# Reshaping a minibinder interface against aq_142

The target was aq_142, an uncharacterized protein from Aquifex aeolicus, and the chain used may be a single domain of it.

Target sequence: MRNKVLIVLAVIAGALILKSCGEPYSGAKETVGEFMEEIAEGEGRDAIKYLYPAYRDELAKNFKLPVQFTEMKPSEVLACVLSTMGRNIDEVEIKKAIAVNPNTANVVVKVEDKEGIEKFFSFTVVKEGDKWYIAKIEKYIPQVGR

Starting minibinder, 74 residues: GDEEELERRIREEMRGFPGDAYFLVQRVVKAFRRMRQSGSPEARKSFMNLLRLASELLPSSAVRILEKIIRRLQ

Co-folded model of the target and the binder:
Amino acid sequence: MRNKVLIVLAVIAGALILKSCGEPYSGAKETVGEFMEEIAEGEGRDAIKYLYPAYRDELAKNFKLPVQFTEMKPSEVLACVLSTMGRNIDEVEIKKAIAVNPNTANVVVKVEDKEGIEKFFSFTVVKEGDKWYIAKIEKYIPQVGR
Amino acid sequence: GDEEELERRIREEMRGFPGDAYFLVQRVVKAFRRMRQSGSPEARKSFMNLLRLASELLPSSAVRILEKIIRRLQ
């Protein structure tokens, strides 16, 4: 009886410790990693789910889509464009997460294409509820020599 | 019916392609069928615009499959 109670308490305590001991901004890094993986795999319709809704809508408007695309939503065209851009991705490396506040981080990513060309991007990632969303993507220019 | 058989053929021809390539092919074929059934200038313009987009976004192998499917439907 007493041993079973102690085992149950240890399991509960262990679970709580694991939940509390996560790496800072691991959720932000995971969101960016999953987004990049989905577009590299040609799954842009899954990738756009990681975009903050207002930012996704903004990106969809930025494409000069013919008004006669009656068979596809603007977000679906965005998804296909992202998948096309992702087709040439060879490697993605998350370099760092820069804290802005507890619910916001800038995640810096290196993207290497299949020709070996490297580009860096900074993702602004915001936590809303229990989920991290990409609120902005912009080109990042690293300092010389790093 | 005819729609089920067409969807099966698209799925077979697009096996091994990323999900968005398959999705885009499906939408072009749907636009083609709507154009053929309606005959309207608007449906024709919609199909031609979507075909142009697909030709720009799809890998060459998927474009060839799309063209093959459309030829069979004519």
């Amino acid at each position: 009886m007493r041993n079973k109670v102690l085992i149950v308490l240890a399991v509960i305590a262990g679970a709580l410790i694991l939940k509390s001991c996560g790496e800072p901004y691991s959720g932000a890094k995971e969101t960016v990693g999953e987004f990049m993986e989905e577009i590299a795999e040609g799954e842009g319709r899954d990738a756009i789910k990681y975009l903050y809704p207002a930012y996704r809508d903004e990106l969809a408007k930025n494409f000069k889509l013919p008004v006669q695309f009656t068979e596809m939503k603007p977000s679906e065209v965005l998804a296909c464009v992202l998948s096309t851009m992702g087709r040439n991705i060879d490697e993605v490396e998350i370099k760092k997460a820069i804290a802005v506040n507890p619910n916001t981080a800038n995640v810096v990513v290196k993207v290497e294409d299949k020709e070996g060309i490297e580009k860096f991007f900074s993702f602004t990632v915001v936590k809303e509820g229990d989920k991290w969303y990409i609120a902005k993507i912009e080109k990042y220019i690293p300092q010389v020599g790093r | 019916g005819d729609e089920e058989e067409l969807e099966r053929r698209i799925r077979e021809e697009m096996r091994g392609f990323p999900g968005d390539a398959y999705f885009l092919v499906q939408r072009v074929v749907k636009a083609f069928r709507r154009m053929r059934q309606s005959g309207s200038p608007e449906a024709r313009k919609s199909f031609m615009n979507l075909l142009r987009l697909a030709s720009e976004l799809l890998p060459s192998s998927a474009v060839r499959i799309l063209e093959k499917i459309i030829r069979r439907l004519q």

The site on the target comprised a polar turn from E41 to R45, a stretch from L65 to M72 where hydrophobic residues flanked the acidic E71, and a helical face from E76 to R87. The binder met it mainly with its second and third helices. All structures here were computational predictions, and each outcome was calculated from the modelled interface rather than measured.

## 1. R to K at position 27

The starting binder served as the first working design, and its R27, in the second helix, lay against the target's E71 and M72. Lysine left predicted affinity essentially unchanged and was not kept. It touched both residues and hydrogen-bonded to the E71 backbone, so either long, basic side chain seemed to serve.

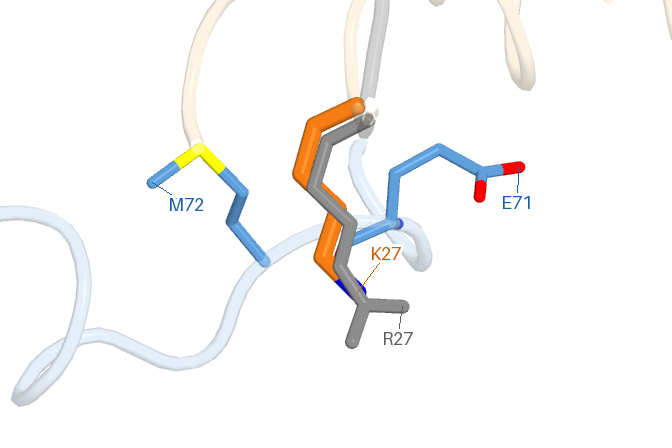
R to K at binder position 27 beside the target's E71 and M72, with the old side chain gray, the new one orange and target residues blue. Here and below, any dashes link polar atoms that lie close in one sampled model; the text goes by what most predictions agree on, which may be fewer bonds.

## 2. D to E at position 20

The binder's D20 hydrogen-bonded to the target's S83 and the backbone of G42, G44 and R45, and formed a salt bridge with R45. With glutamate, predicted affinity was far lower. The binder could not be placed reliably, leaving no contacts to read, but the extra methylene may have put the carboxylate out of register with the turn.

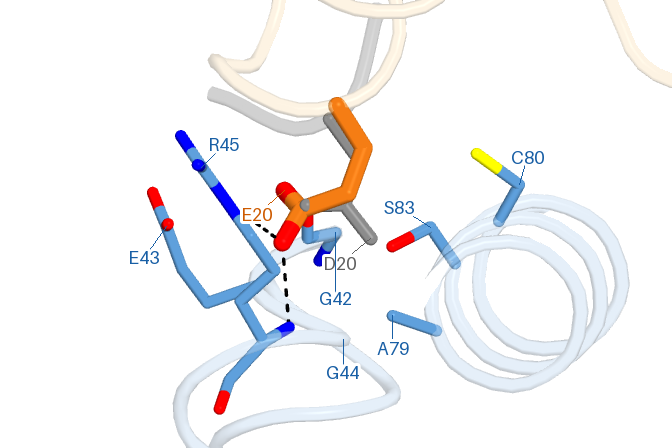
D to E at binder position 20, with the target's G42 to R45 and S83.

## 3. R to K at position 27 and N to Q at position 49

The lysine swap beside the target's E71 and M72 returned with a change at N49, a third-helix residue that touched the target's F69. The pair was computed to be slightly favorable and became the working design. Q49 reached the target's P66 as well as F69. Since lysine alone had been neutral, glutamine's longer reach probably mattered, although it was not tested separately.

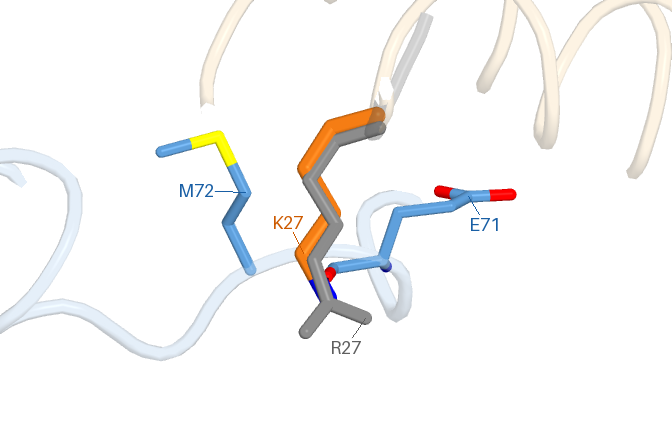
R to K at binder position 27, with the target's E71 and M72.

## 4. R to E at position 9 and P to R at position 18

R9, in the binder's first helix, had no lasting contact, while P18, in the loop before the second, rested on the target's G42. Together the swaps were expected to hurt. E9 stayed out of the interface, and R18 hydrogen-bonded to the backbone of the target's E41. The binder's G19 lost its backbone hydrogen bond to the target's E43, suggesting a disturbed loop.

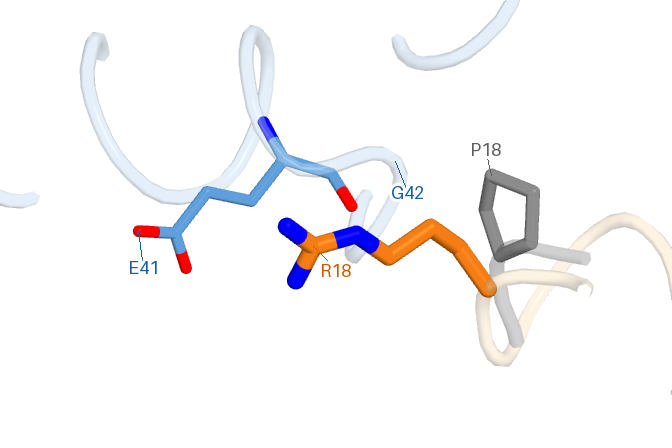
P to R at binder position 18, with the target's E41 and G42.

## 5. P to D at position 18 and D to E at position 20

Both original residues touched the target's G42, and D20 carried the hydrogen-bond network around it. This mutant had lower predicted affinity. D18 formed a salt bridge with the target's R87, and E20 retained much of the network, though not the bond to the target's S83. The binder's G19 lost both backbone hydrogen bonds, and the new charge pair apparently could not compensate.

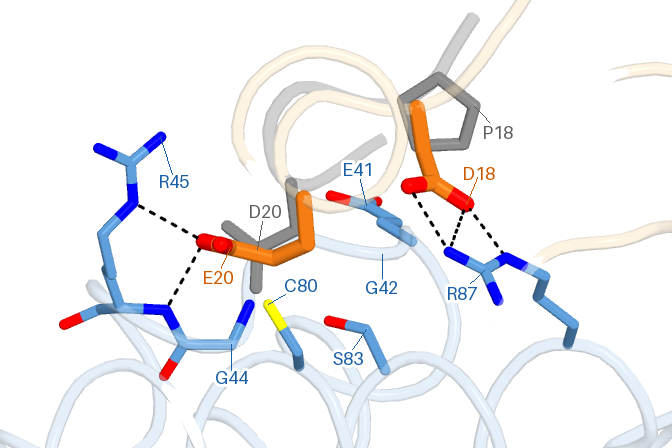
P to D at binder position 18 and D to E at position 20, with the target's G42, R45, S83 and R87.

## 6. F to H at position 23

The binder's F23 nestled against the target's R45, E76 and C80. Histidine was computed to be strongly unfavorable. No trustworthy complex emerged, so one can only infer that a smaller, more polar ring covered this patch poorly.

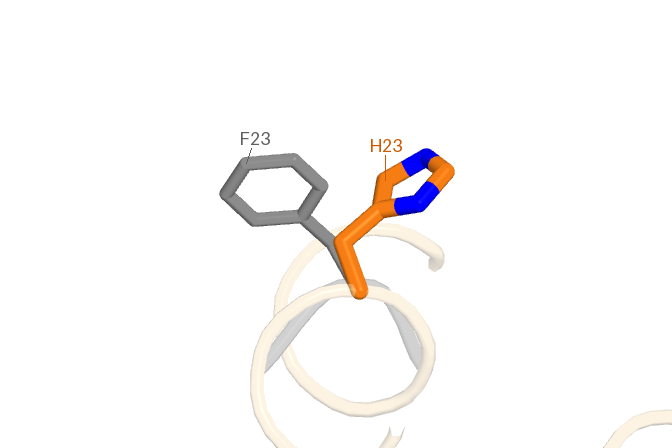
F to H at binder position 23, with the old binder superimposed on the new pose.

## 7. P to R at position 18

Here the proline over the target's G42 was replaced on its own. Predicted affinity fell. Arginine only grazed the target's E41 and E43, and the binder's G19 lost its hydrogen bonds to the target's E43 and R45. Proline's constrained backbone probably held the loop in position for those bonds.

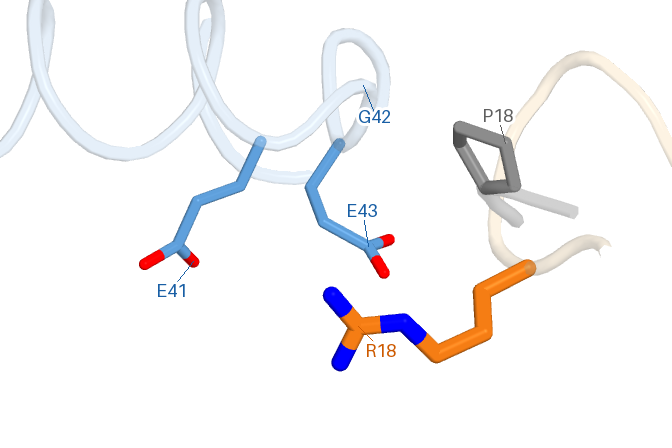
P to R at binder position 18, with the target's E41, G42 and E43.

## 8. Q to I at position 49

The binder's Q49 lay against the target's P66 and F69. Isoleucine gave higher predicted affinity and joined K27 in the working design. It retained only the P66 contact, so the contacts alone did not explain the gain. A hydrocarbon side chain may have suited the proline ring better than an amide, which is costly to withdraw from water.

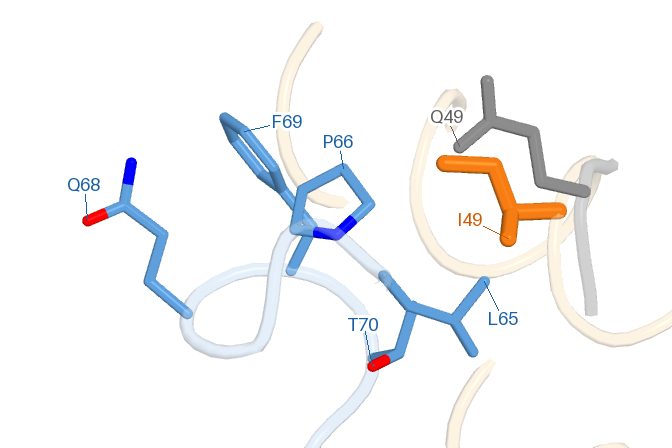
Q to I at binder position 49, with the target's L65, P66 and F69.

## 9. R to D at position 34 and L to Y at position 57

The binder's R34 formed a salt bridge with the target's E71, and its L57 sat among the target's C80, V81 and T84. The double swap was expected to hurt badly. D34 put a negative charge near E71, while Y57 kept its backbone hydrogen bonds but lost contact with C80. Repulsion and an oversized ring were both plausible causes and could not be separated.

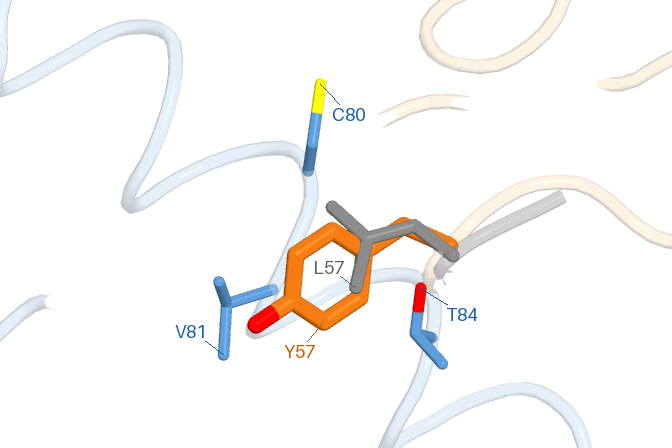
L to Y at binder position 57, with the target's C80, V81 and T84.

## 10. K to R at position 27 and K to E at position 45

The binder's K27 touched the target's M72 and hydrogen-bonded to the E71 backbone, whereas its K45 had no consistent partner. The swaps made little computed difference, and the working design stood. R27 gave up the backbone bond, and E45 gained a hydrogen bond to the target's Q68. These changes may have cancelled, or both may have been minor.

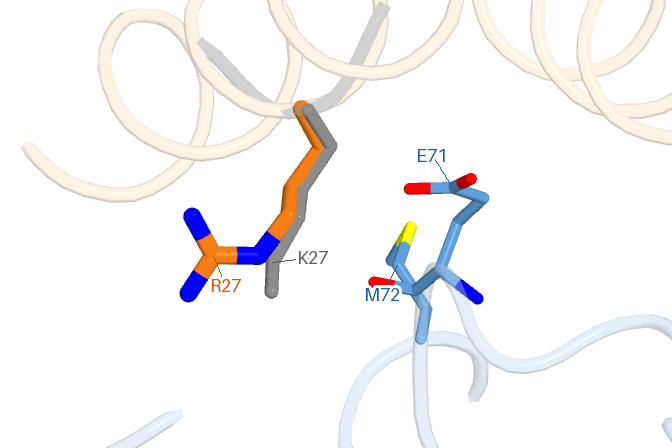
K to R at binder position 27, with the target's E71 and M72.

## 11. S to E at position 46 and L to F at position 57

On the binder's third helix, S46 touched the target's F69, and L57 met the target's C80, V81 and T84. Predicted affinity dropped sharply. E46 hydrogen-bonded to the backbone of the target's E71 but brought two negative charges together. F57 preserved leucine's contacts, though its bulk may have shifted the binder. Either swap could have been responsible.

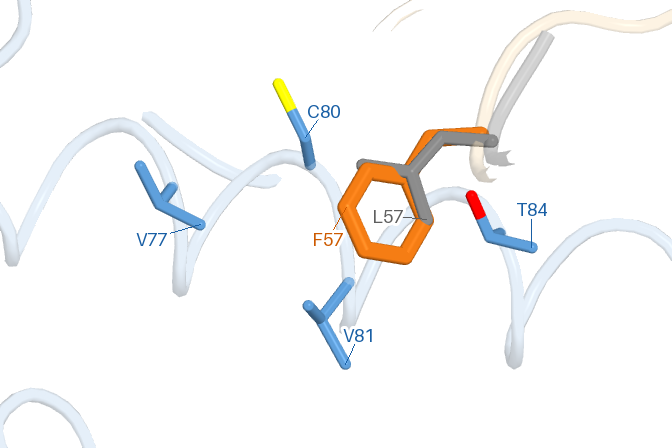
L to F at binder position 57, with the target's V77, C80, V81 and T84.

## 12. P to R at position 18

Arginine again replaced the proline beside the target's G42, now in a binder carrying I49. The swap was computed to be unfavorable. R18 formed a salt bridge with the target's E43, yet both hydrogen bonds from the binder's G19 disappeared. The backbone fit seemed worth more than the added ion pair.

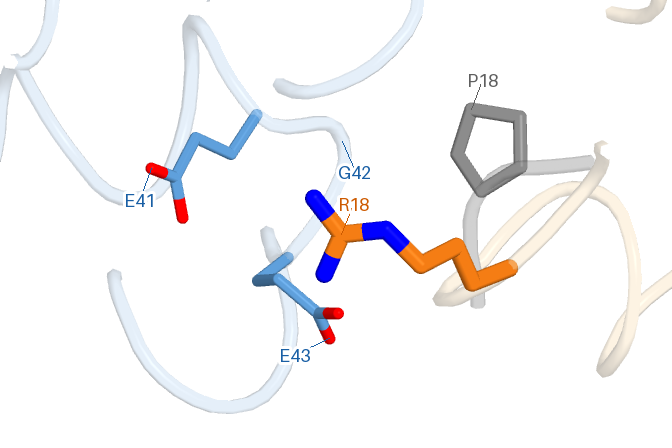
P to R at binder position 18, near the target's E41, G42 and E43.

## 13. S to A at position 46

This swap removed the hydroxyl from the binder's S46, next to the target's F69. It was expected to help slightly, and the mutant became the working design. Alanine touched the target's F69 and T70, and the binder's R34 gained a hydrogen bond to the F69 backbone. A small, nonpolar, helix-favoring residue probably suited this close approach.

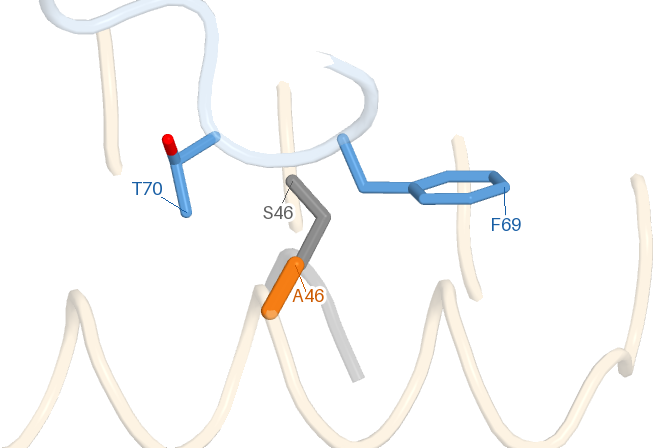
S to A at binder position 46, with the target's F69 and T70.

## 14. P to N at position 18 and D to W at position 20

The binder's P18 and D20 together engaged the target's turn from G42 to R45. Replacing them gave much lower predicted affinity. N18 made no persistent contact, and W20 leaned on the target's S83 and T84 without any of aspartate's polar bonds. Losing that network was a likely cause, although the proline swap may have contributed.

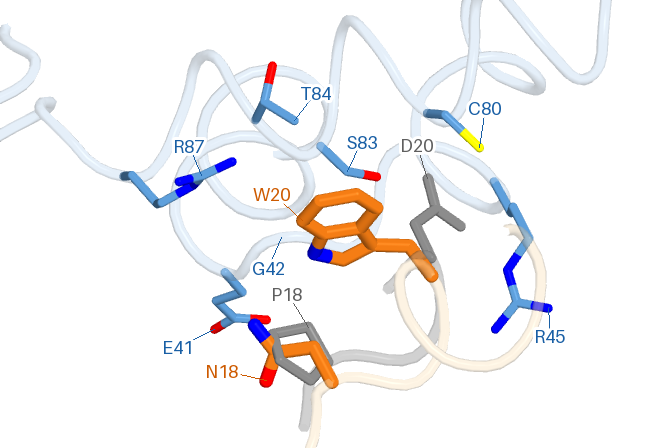
P to N at binder position 18 and D to W at position 20, with the target's G42, R45, S83 and T84.

## 15. K to V at position 30

In the working design, K30 formed a salt bridge with the target's E71. Valine was expected to hurt binding. Short and uncharged, it had no regular contact with the target, which suggested that lysine's reach and charge had been useful.

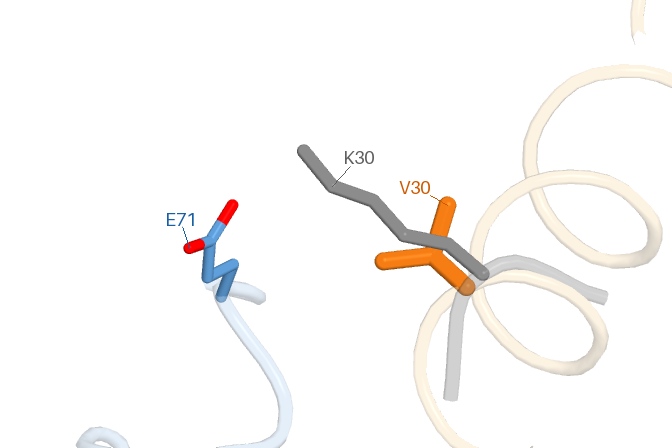
K to V at binder position 30, with the target's E71.

## 16. P to R at position 18

The proline against the target's G42 was swapped in the binder that now included A46. Predicted affinity was lower once more. Arginine found no stable partner, and the binder's G19 again lost both hydrogen bonds, consistent with proline shaping the loop.

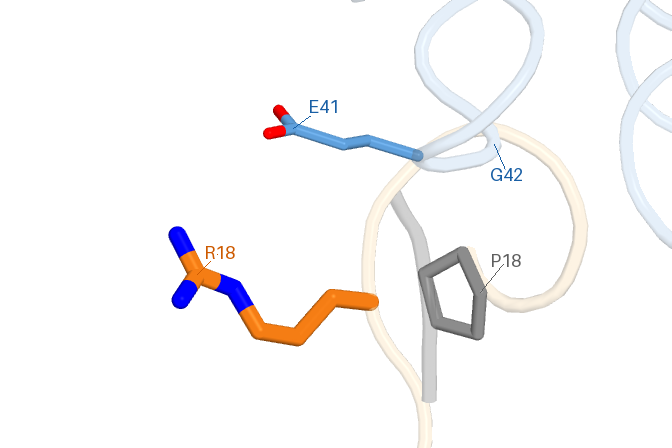
P to R at binder position 18, alongside the target's E41 and G42.

## 17. L to V at position 50

The binder's L50 spanned the target's T70 and M72. Shortening it was computed to be unfavorable. Valine touched T70 but no longer reached M72, so lost hydrophobic contact probably mattered, perhaps along with valine's weaker preference for helices.

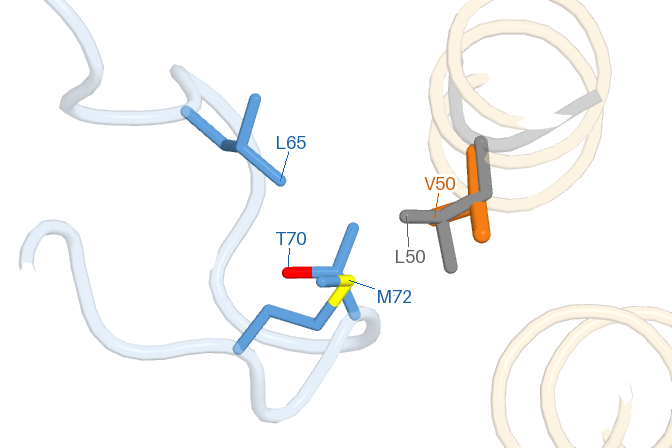
L to V at binder position 50, with the target's L65, T70 and M72.

## The final design and what the target wants

The best design was mutant 13, carrying R to K at position 27, S to A at position 46 and N to I at position 49, the last by way of glutamine. Its predicted affinity was far higher than the starting binder's, and its interface was modelled with confidence.

Final sequence: GDEEELERRIREEMRGFPGDAYFLVQKVVKAFRRMRQSGSPEARKAFMILLRLASELLPSSAVRILEKIIRRLQ

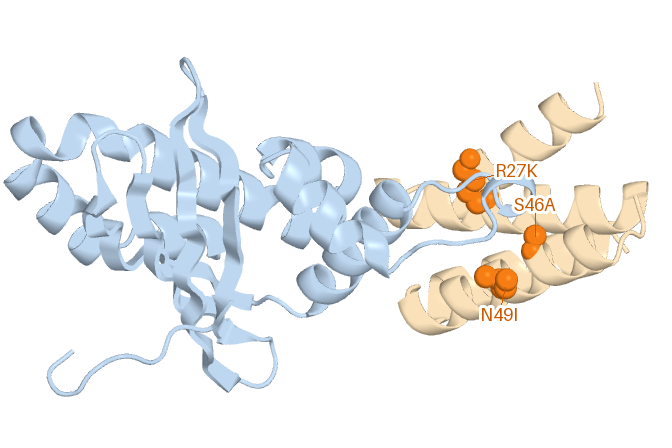
The final complex, with the target pale blue, the binder pale orange and side chains that differ from the start as orange spheres.

At the target's polar turn, the predictions favored the binder's P18, G19 and D20, apparently for a well-set backbone and a short carboxylate. Around the target's E71 they favored positive charge, with lysine or arginine at binder position 27, lysine at 30 and probably arginine at 34. Elsewhere they favored nonpolar binder side chains of matched size: phenylalanine at 23, alanine at 46, isoleucine at 49 and leucine at 50 and probably 57.

The predictions argued against replacing the binder's P18, even for a new salt bridge, enlarging its D20, putting histidine at 23, or using valine at 30 or 50. Acids at binder positions 34 and 46 and aromatic rings at 57 also looked best avoided, though they were seen only in paired swaps.